# Sequential substitutions in a helical minibinder against a DUF305 domain-containing protein

The target was a DUF305 domain-containing protein from Actinomycetota.

Target sequence: MLTMTRNLVVFGALVFAGCSSGSAAEDGESWNKADQEFVQEMIPHHEQAVVMSEMVSNVEVSGETAALATEIIGAQASEIELMKGFLSEWGVEYDLDSDPHAGHMMSGDVSNGMMTDEELAELENSMGSDFEKMWLTMMLAHHKGAIKMAETVITDGKDARVKTLAEAIINEQQKEIELIDSLLANLGS

Starting binder sequence: MDAKFDYEKFTDEQKAKYDVYTALLLTMYTIYLNGGLDDKAKKALEDAIADYEAKLEELKKEAQ

All structures here were computed, and any effect on binding is likewise a computational prediction, not a measurement.

## Leucine 24 to glycine, alanine 41 to glycine, alanine 44 to valine

This mutant changed one residue in the binder's first helix and two in its second. In the starting design, which served as the current lead, Leu24 packed on target residues Ser78, Glu79 and Leu82, Ala41 on Thr70, and Ala44 on Glu71. The triple substitution was predicted to be strongly detrimental to binding, so the starting design remained the lead. The model gave no reliable placement for the mutant. Glycine has no side chain to replace leucine's hydrophobic bulk, which may have contributed, but the three effects cannot be separated.

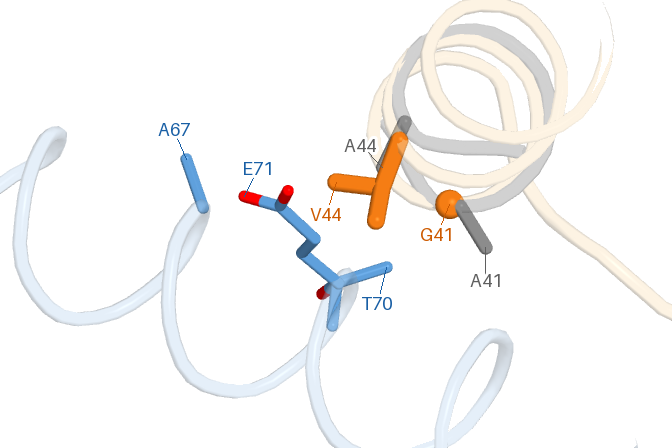
Close-up of alanine 44 to valine and alanine 41 to glycine, with the old side chains in gray, the new ones in orange and target residues Ala67, Thr70 and Glu71 in blue; the mutant is laid onto the earlier design's pose. Throughout, dashed lines are the polar contacts of just the one model drawn; the discussion ignores those that don't recur across predictions.

## Valine 20 to leucine, alanine 41 to methionine, leucine 45 to asparagine

Val20, in the first helix, packed on target residues Leu82, Arg161 and Thr164. In the second helix, Ala41 packed on Thr70, while Leu45 made no steady contact with the target. Modeling suggested that, upon the three substitutions, the binder lost a great deal of affinity for the target, and the current lead was unchanged. The complex could not be placed with confidence. One possible reason is that larger side chains at positions 20 and 41 were poorly accommodated, although the asparagine may also have mattered.

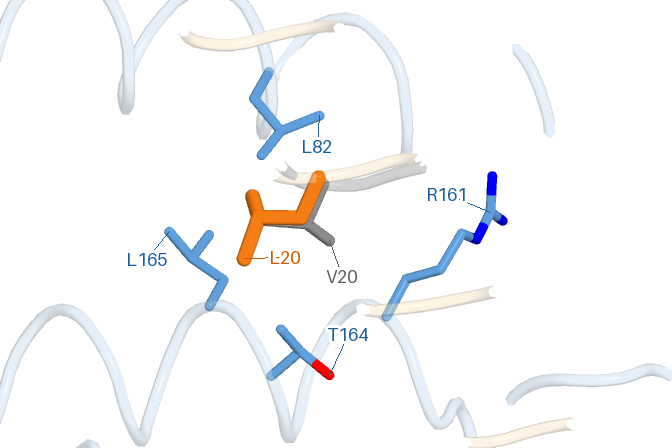
Close-up of valine 20 to leucine near target residues Leu82, Arg161, Thr164 and Leu165, with the mutant laid onto the earlier design's pose.

## Valine 20 to lysine, alanine 44 to glycine

This mutant placed a long, positively charged side chain at position 20, where valine had packed on the target's Leu82, Arg161 and Thr164. It also removed the small side chain of Ala44, which had rested on Glu71. The pair was a predicted loser for binding, plainly though not drastically, and neither substitution was kept. The binder adopted a different pose, in which Lys20 packed on the target's Ala168 and formed a salt bridge with Glu172, while Gly44 came only marginally close to Glu81. The new charge pairing apparently did not make up for the contacts given up.

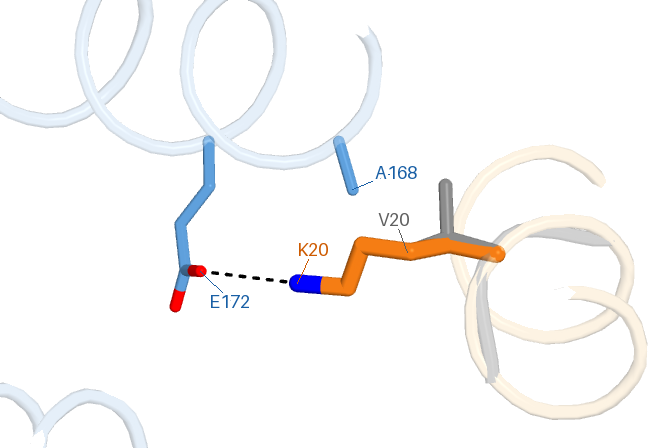
Close-up of valine 20 to lysine near target residues Ala168 and Glu172, with the old binder laid onto the new pose.

## Valine 20 to leucine, leucine 24 to phenylalanine

Both substitutions lay in the first helix and enlarged hydrophobic side chains. Val20 had packed on the target's Leu82, Arg161 and Thr164, and Leu24 on Ser78, Glu79 and Leu82. Bearing both, the binder was predicted to bind the target far less strongly, and the lead stood. No dependable arrangement of the complex emerged. Since hydrophobicity was retained, the added size is the likelier difficulty, but the model does not show which residue was responsible.

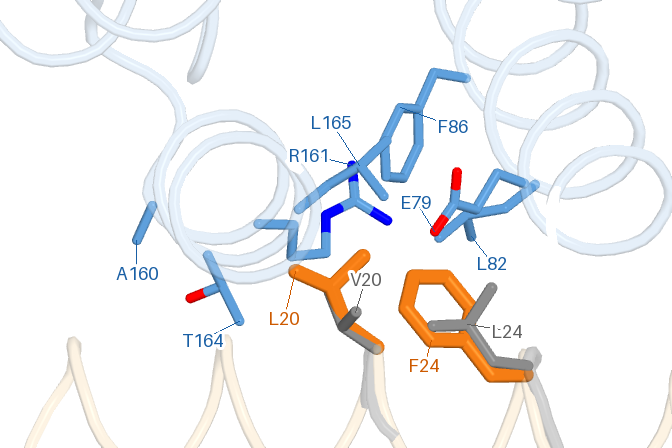
Close-up of leucine 24 to phenylalanine and valine 20 to leucine near target residues Glu79, Leu82, Phe86, Ala160, Arg161, Thr164 and Leu165, with the mutant laid onto the earlier design's pose.

## Isoleucine 31 to phenylalanine, alanine 41 to serine

Ile31, towards the end of the first helix, made only marginal contact with the target's Gly74 and Ala77. Ala41, in the second helix, packed on Thr70. With both substitutions in place, the binder was predicted to outperform the current lead, and Phe31 and Ser41 were carried forward. Phe31 packed on Ile73 and Gly74, and Ser41 kept its packing on Thr70. The larger aromatic surface of phenylalanine probably helped, although serine's share was not tested separately.

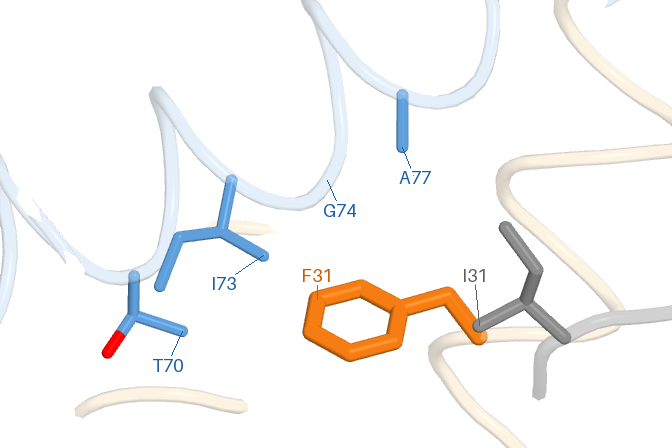
Close-up of isoleucine 31 to phenylalanine near target residues Thr70, Ile73, Gly74 and Ala77.

## Alanine 16 to serine, valine 20 to tyrosine, tyrosine 21 to leucine

All three substitutions fell in the first helix. In the current lead, Ala16 packed on the target's Ala160 and Arg161, Val20 on Leu82, Arg161 and Thr164, and Tyr21 lay at the margin of Thr164. Predicted effect on binding: strongly unfavorable. The lead was retained, as the mutant had no trustworthy pose. Tyrosine is much larger than valine and may have crowded position 20, but the other two changes could also have contributed.

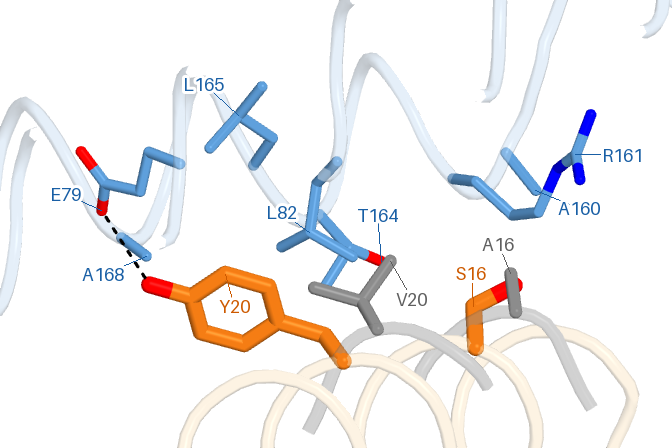
Close-up of valine 20 to tyrosine and alanine 16 to serine near target residues Glu79, Leu82, Ala160, Arg161, Thr164, Leu165 and Ala168.

## Leucine 24 to valine, phenylalanine 31 to leucine

Here two hydrophobic residues of the first helix were exchanged for smaller ones. Leu24 had packed on the target's Ser78, Glu79 and Leu82, and Phe31 on Ile73 and Gly74. The double substitution was predicted to be severely detrimental to binding, leaving the lead as it was. In a shifted pose, position 24 was left with a hydrogen bond from its backbone to Ser78, and Leu31 was only peripheral to Thr70 and Gly74. Lost hydrophobic contact is the probable cause, with the two positions sharing the blame in unknown proportion.

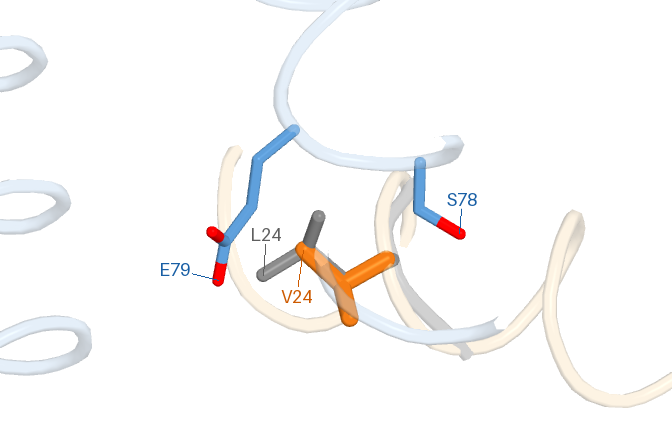
Close-up of leucine 24 to valine near target residues Ser78 and Glu79, with the old binder laid onto the new pose.

## Alanine 23 to glycine, phenylalanine 31 to proline

Ala23 sat at the edge of the target's Leu82, and Phe31 packed on Ile73 and Gly74; both belong to the first helix. Modeling suggested that, upon the two substitutions, the binder lost much of its affinity for the target, and neither was adopted. Positions 23 and 31 no longer held steady contacts in the shifted pose, although Thr27 gained a hydrogen bond to Ser78. Proline lacks the aromatic ring and fits poorly within helices, a likely but unisolated reason.

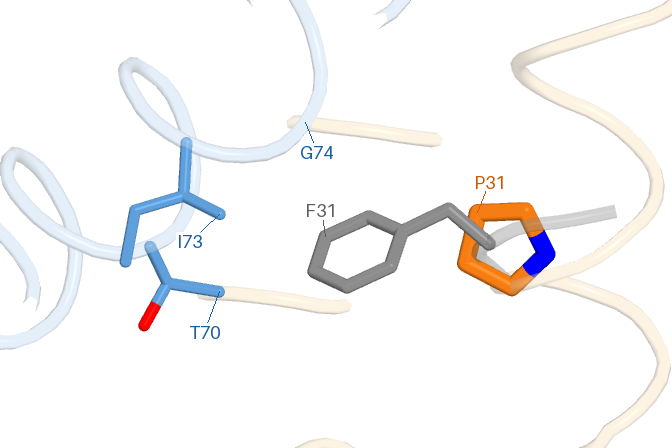
Close-up of phenylalanine 31 to proline near target residues Thr70, Ile73 and Gly74.

## Methionine 28 to glutamine, lysine 40 to leucine

Met28, in the first helix, lay at the fringe of the target's Gly74 and Ser78. Lys40, in the second, was similarly peripheral to Gly63. The combination was a predicted winner for binding, and Gln28 and Leu40 joined the current lead. Gln28 packed on Ala75 and Leu40 on Gly63 and Ala67. The pose also shifted, bringing Tyr21 onto Thr164 and Phe31 onto Thr70. Leucine's hydrophobic side chain plausibly suited the Ala67 surface better than a charged lysine, but the glutamine was not tested alone.

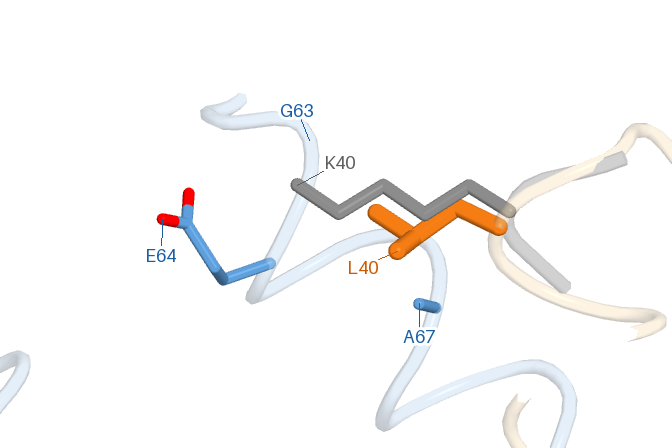
Close-up of lysine 40 to leucine near target residues Gly63, Glu64 and Ala67, with the old binder laid onto the new pose.

## Aspartate 2 to isoleucine, alanine 3 to phenylalanine, threonine 27 to serine

Asp2 and Ala3, in the loop before the first helix, had no steady contact with the target. Thr27, in that helix, packed on Ser78. Bearing these substitutions, the binder was predicted to bind the target with essentially unchanged strength, and the lead was not replaced. The pose shifted, yet Ser27 still packed on Ser78 and the two loop residues remained without contacts. Serine keeps threonine's hydroxyl and loses only a methyl group, consistent with the small effect.

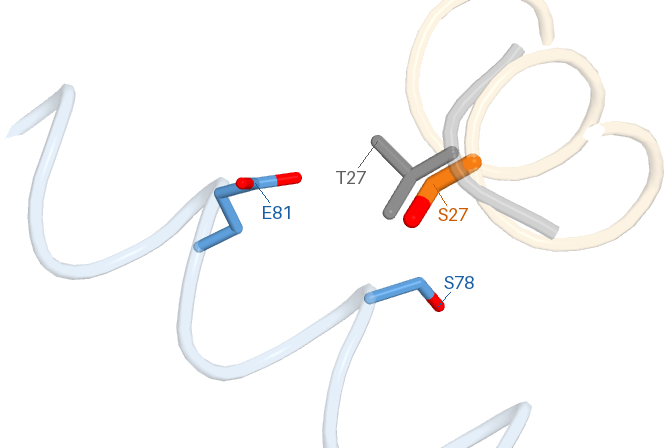
Close-up of threonine 27 to serine near target residues Ser78 and Glu81.

## Aspartate 19 to threonine, tyrosine 29 to aspartate

Asp19, in the first helix, was marginally in contact with the target's Arg161. Tyr29, in the same helix, had no steady target contact. With both substitutions in place, the binder was predicted to underperform the current lead by a wide margin, and the lead was kept. The mutant could not be positioned confidently. Replacing Asp19 removed a negative charge near a positive arginine, which may have hurt, but the contacts do not reveal how much Tyr29 mattered.

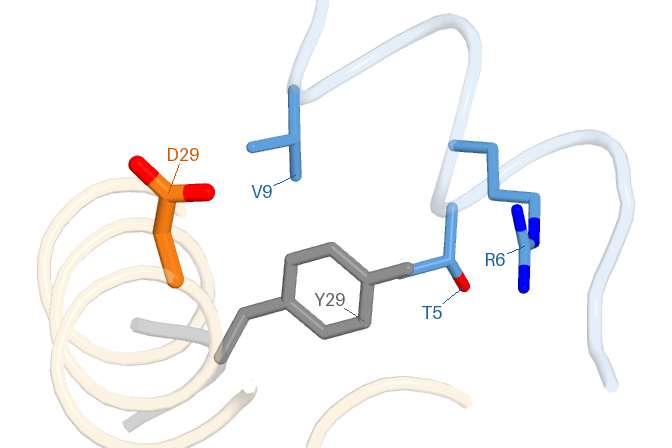
Close-up of tyrosine 29 to aspartate near target residues Thr5, Arg6 and Val9, with the mutant laid onto the earlier design's pose.

## Aspartate 2 to isoleucine, alanine 3 to phenylalanine, glutamate 8 to aspartate

All three residues lay in the loop leading into the first helix, and none had a steady contact with the target. Predicted effect on binding: neutral. The current lead therefore continued without these changes. Ile2, Phe3 and Asp8 were equally free of target contacts, so their distance from the interface probably accounts for the result.

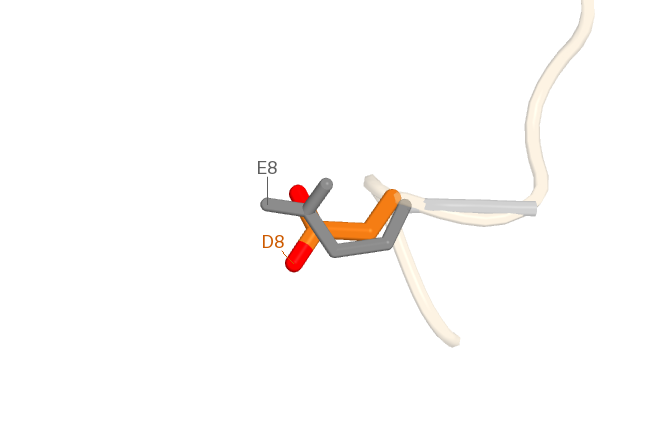
Close-up of glutamate 8 to aspartate, where no target residue is close enough to be drawn.

## Methionine 1 to tyrosine, phenylalanine 31 to glutamate

Met1, at the start of the chain, did not touch the target. Phe31 packed on the target's Thr70 and Gly74. This pair of substitutions was predicted to be highly detrimental to binding, and the lead stayed in place. Tyr1 also made no contact, while Glu31 was left at the edge of Gly74. The pose shifted and Gln28 lost its packing on Ala75. Exchanging an aromatic ring for a negatively charged side chain at position 31 is the likeliest reason.

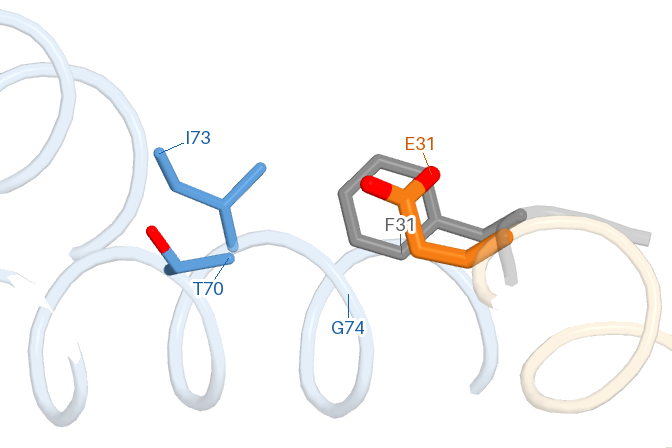
Close-up of phenylalanine 31 to glutamate near target residues Thr70, Ile73 and Gly74.

## Alanine 50 to glutamate, glutamate 57 to lysine

Both positions lie in the second helix, and neither Ala50 nor Glu57 had a steady contact with the target. Modeling suggested that the binder retained its affinity for the target upon these substitutions, and the lead was not changed. Glu50 and Lys57 made no steady contacts either. Even changes in charge appeared to be tolerated at these positions, presumably because they lie outside the interface.

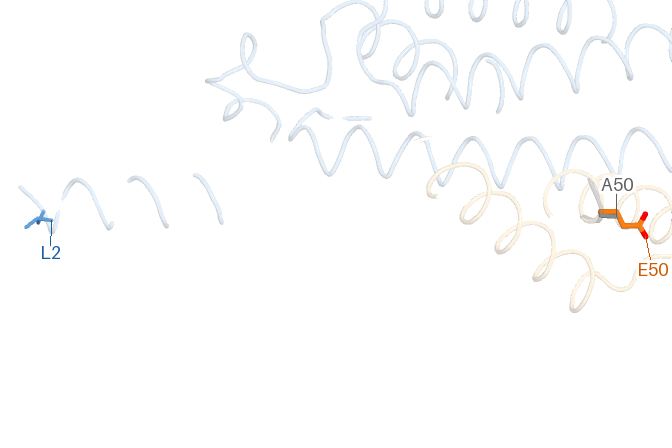
Close-up of alanine 50 to glutamate near target residue Leu2.

## Tyrosine 7 to glutamine, tyrosine 29 to tryptophan

Tyr7 was in the loop before the first helix and Tyr29 within that helix; neither made steady contact with the target. The double mutant was a predicted loser for binding, by a plain margin, and was not carried forward. The new residues did not touch the target either, but the pose shifted. Gln28 lost its packing on Ala75, and Ser41 lost a hydrogen bond to Thr70. The effect was thus apparently indirect, and the contacts do not show which substitution caused it.

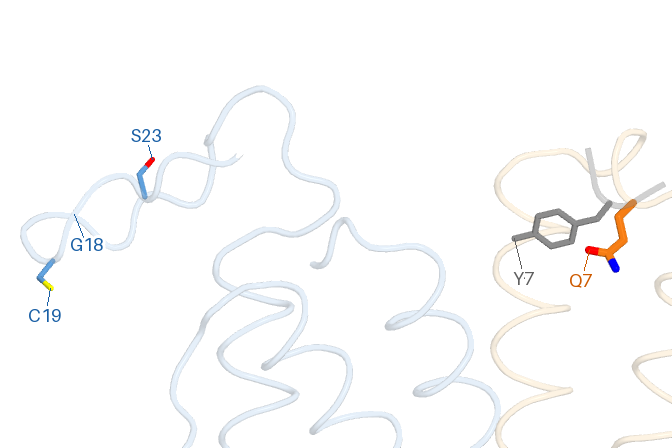
Close-up of tyrosine 7 to glutamine near target residues Gly18, Cys19 and Ser23.

## Threonine 27 to alanine, alanine 44 to valine, glutamate 57 to isoleucine

Thr27 packed on the target's Ser78, Ala44 was at the margin of Glu71, and Glu57 had no steady contact. Bearing the three substitutions, the binder was predicted to bind the target about as strongly as before, so the lead was kept. Ala27 still packed on Ser78, Val44 and Leu45 packed on Glu71, and Ile57 touched nothing. In the shifted pose, Ser41 lost its hydrogen bond to Thr70. These gains and losses may have offset one another.

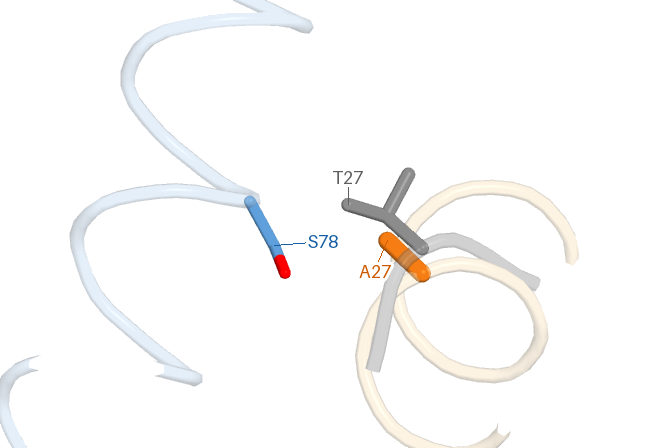
Close-up of threonine 27 to alanine near target residue Ser78.

## Alanine 23 to aspartate, threonine 27 to serine, alanine 44 to histidine

In the first helix, Ala23 lay at the edge of the target's Leu82 and Thr27 packed on Ser78. In the second, Ala44 was marginal to Glu71. With these substitutions in place, the binder was predicted to outperform the current lead, and all three were carried forward. His44 packed on Glu71 and hydrogen-bonded to both Glu64 and Glu71, whereas Asp23 and Ser27 made only slight contact with Leu82 and Ser78. The pose shifted: Leu40 packed on Glu64 and Leu45 on Glu71, while Ser41 lost its hydrogen bond to Thr70. Histidine's polar ring, well suited to acidic partners, probably contributed, though it was not tested alone.

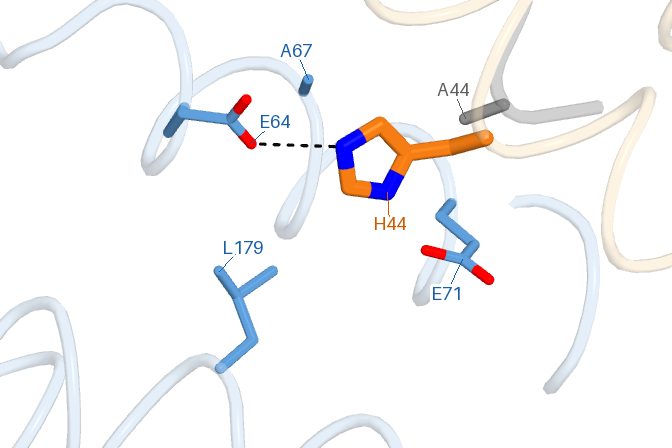
Close-up of alanine 44 to histidine near target residues Glu64, Ala67, Glu71 and Leu179.

## The best design

The last mutant was the best overall, with a large predicted improvement over the starting design. It combined Asp23, Ser27, Gln28, Phe31, Leu40, Ser41 and His44, and its interface was modelled with confidence.

Best binder sequence: MDAKFDYEKFTDEQKAKYDVYTDLLLSQYTFYLNGGLDDLSKKHLEDAIADYEAKLEELKKEAQ

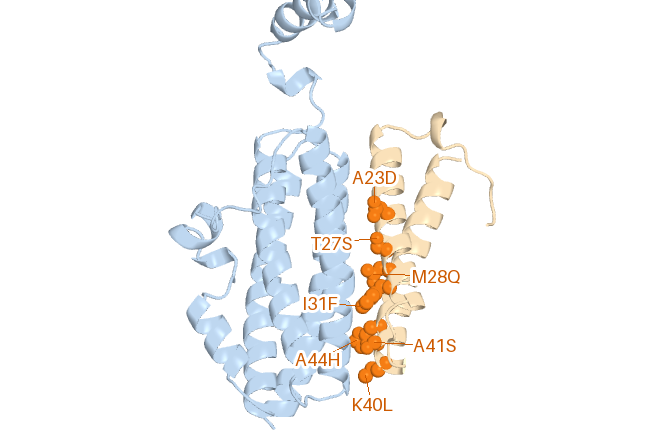
The whole final complex, with the target in pale blue, the binder in pale orange and the side chains that differ from the start shown as orange spheres.

## What this target wants from a binder

The predictions favor a first helix with a compact hydrophobic core. Val20 packed on the target's Leu82, Arg161, Thr164 and Leu165, and Leu24 on Ser78, Glu79 and Leu82. Every mutant that altered either residue was predicted to be worse, whether the replacement was larger, smaller or charged, although other substitutions were always present. Small Ala16, beside Ala160 and Arg161, is also best kept, on the thinner evidence of one combined mutant.

At position 31, the predictions favor an aromatic side chain against Thr70 and Gly74. Phenylalanine arrived with an improvement, and leucine, proline and glutamate each appeared in much weaker mutants.

The second helix appears to need a hydrophobic residue at position 40, facing Gly63, Glu64 and Ala67, and a small one at 41, against Thr70. At position 44, histidine can engage the acidic pair Glu64 and Glu71; valine there came with one poor and one neutral result. Asp51 adds polar contacts, with a hydrogen bond to Asn171 and a salt bridge to Lys175.

Position 27 tolerated threonine, serine or alanine beside Ser78. Positions 2, 3, 8, 50 and 57 seem free to vary, within the changes tried. Caution is advisable at Asp19 and Tyr29, which changed only in mutants predicted to be weaker, even though Tyr29 had no steady target contact. Above all, the predictions advise against resizing or charging the Val20 and Leu24 core, and against giving up the aromatic ring at position 31.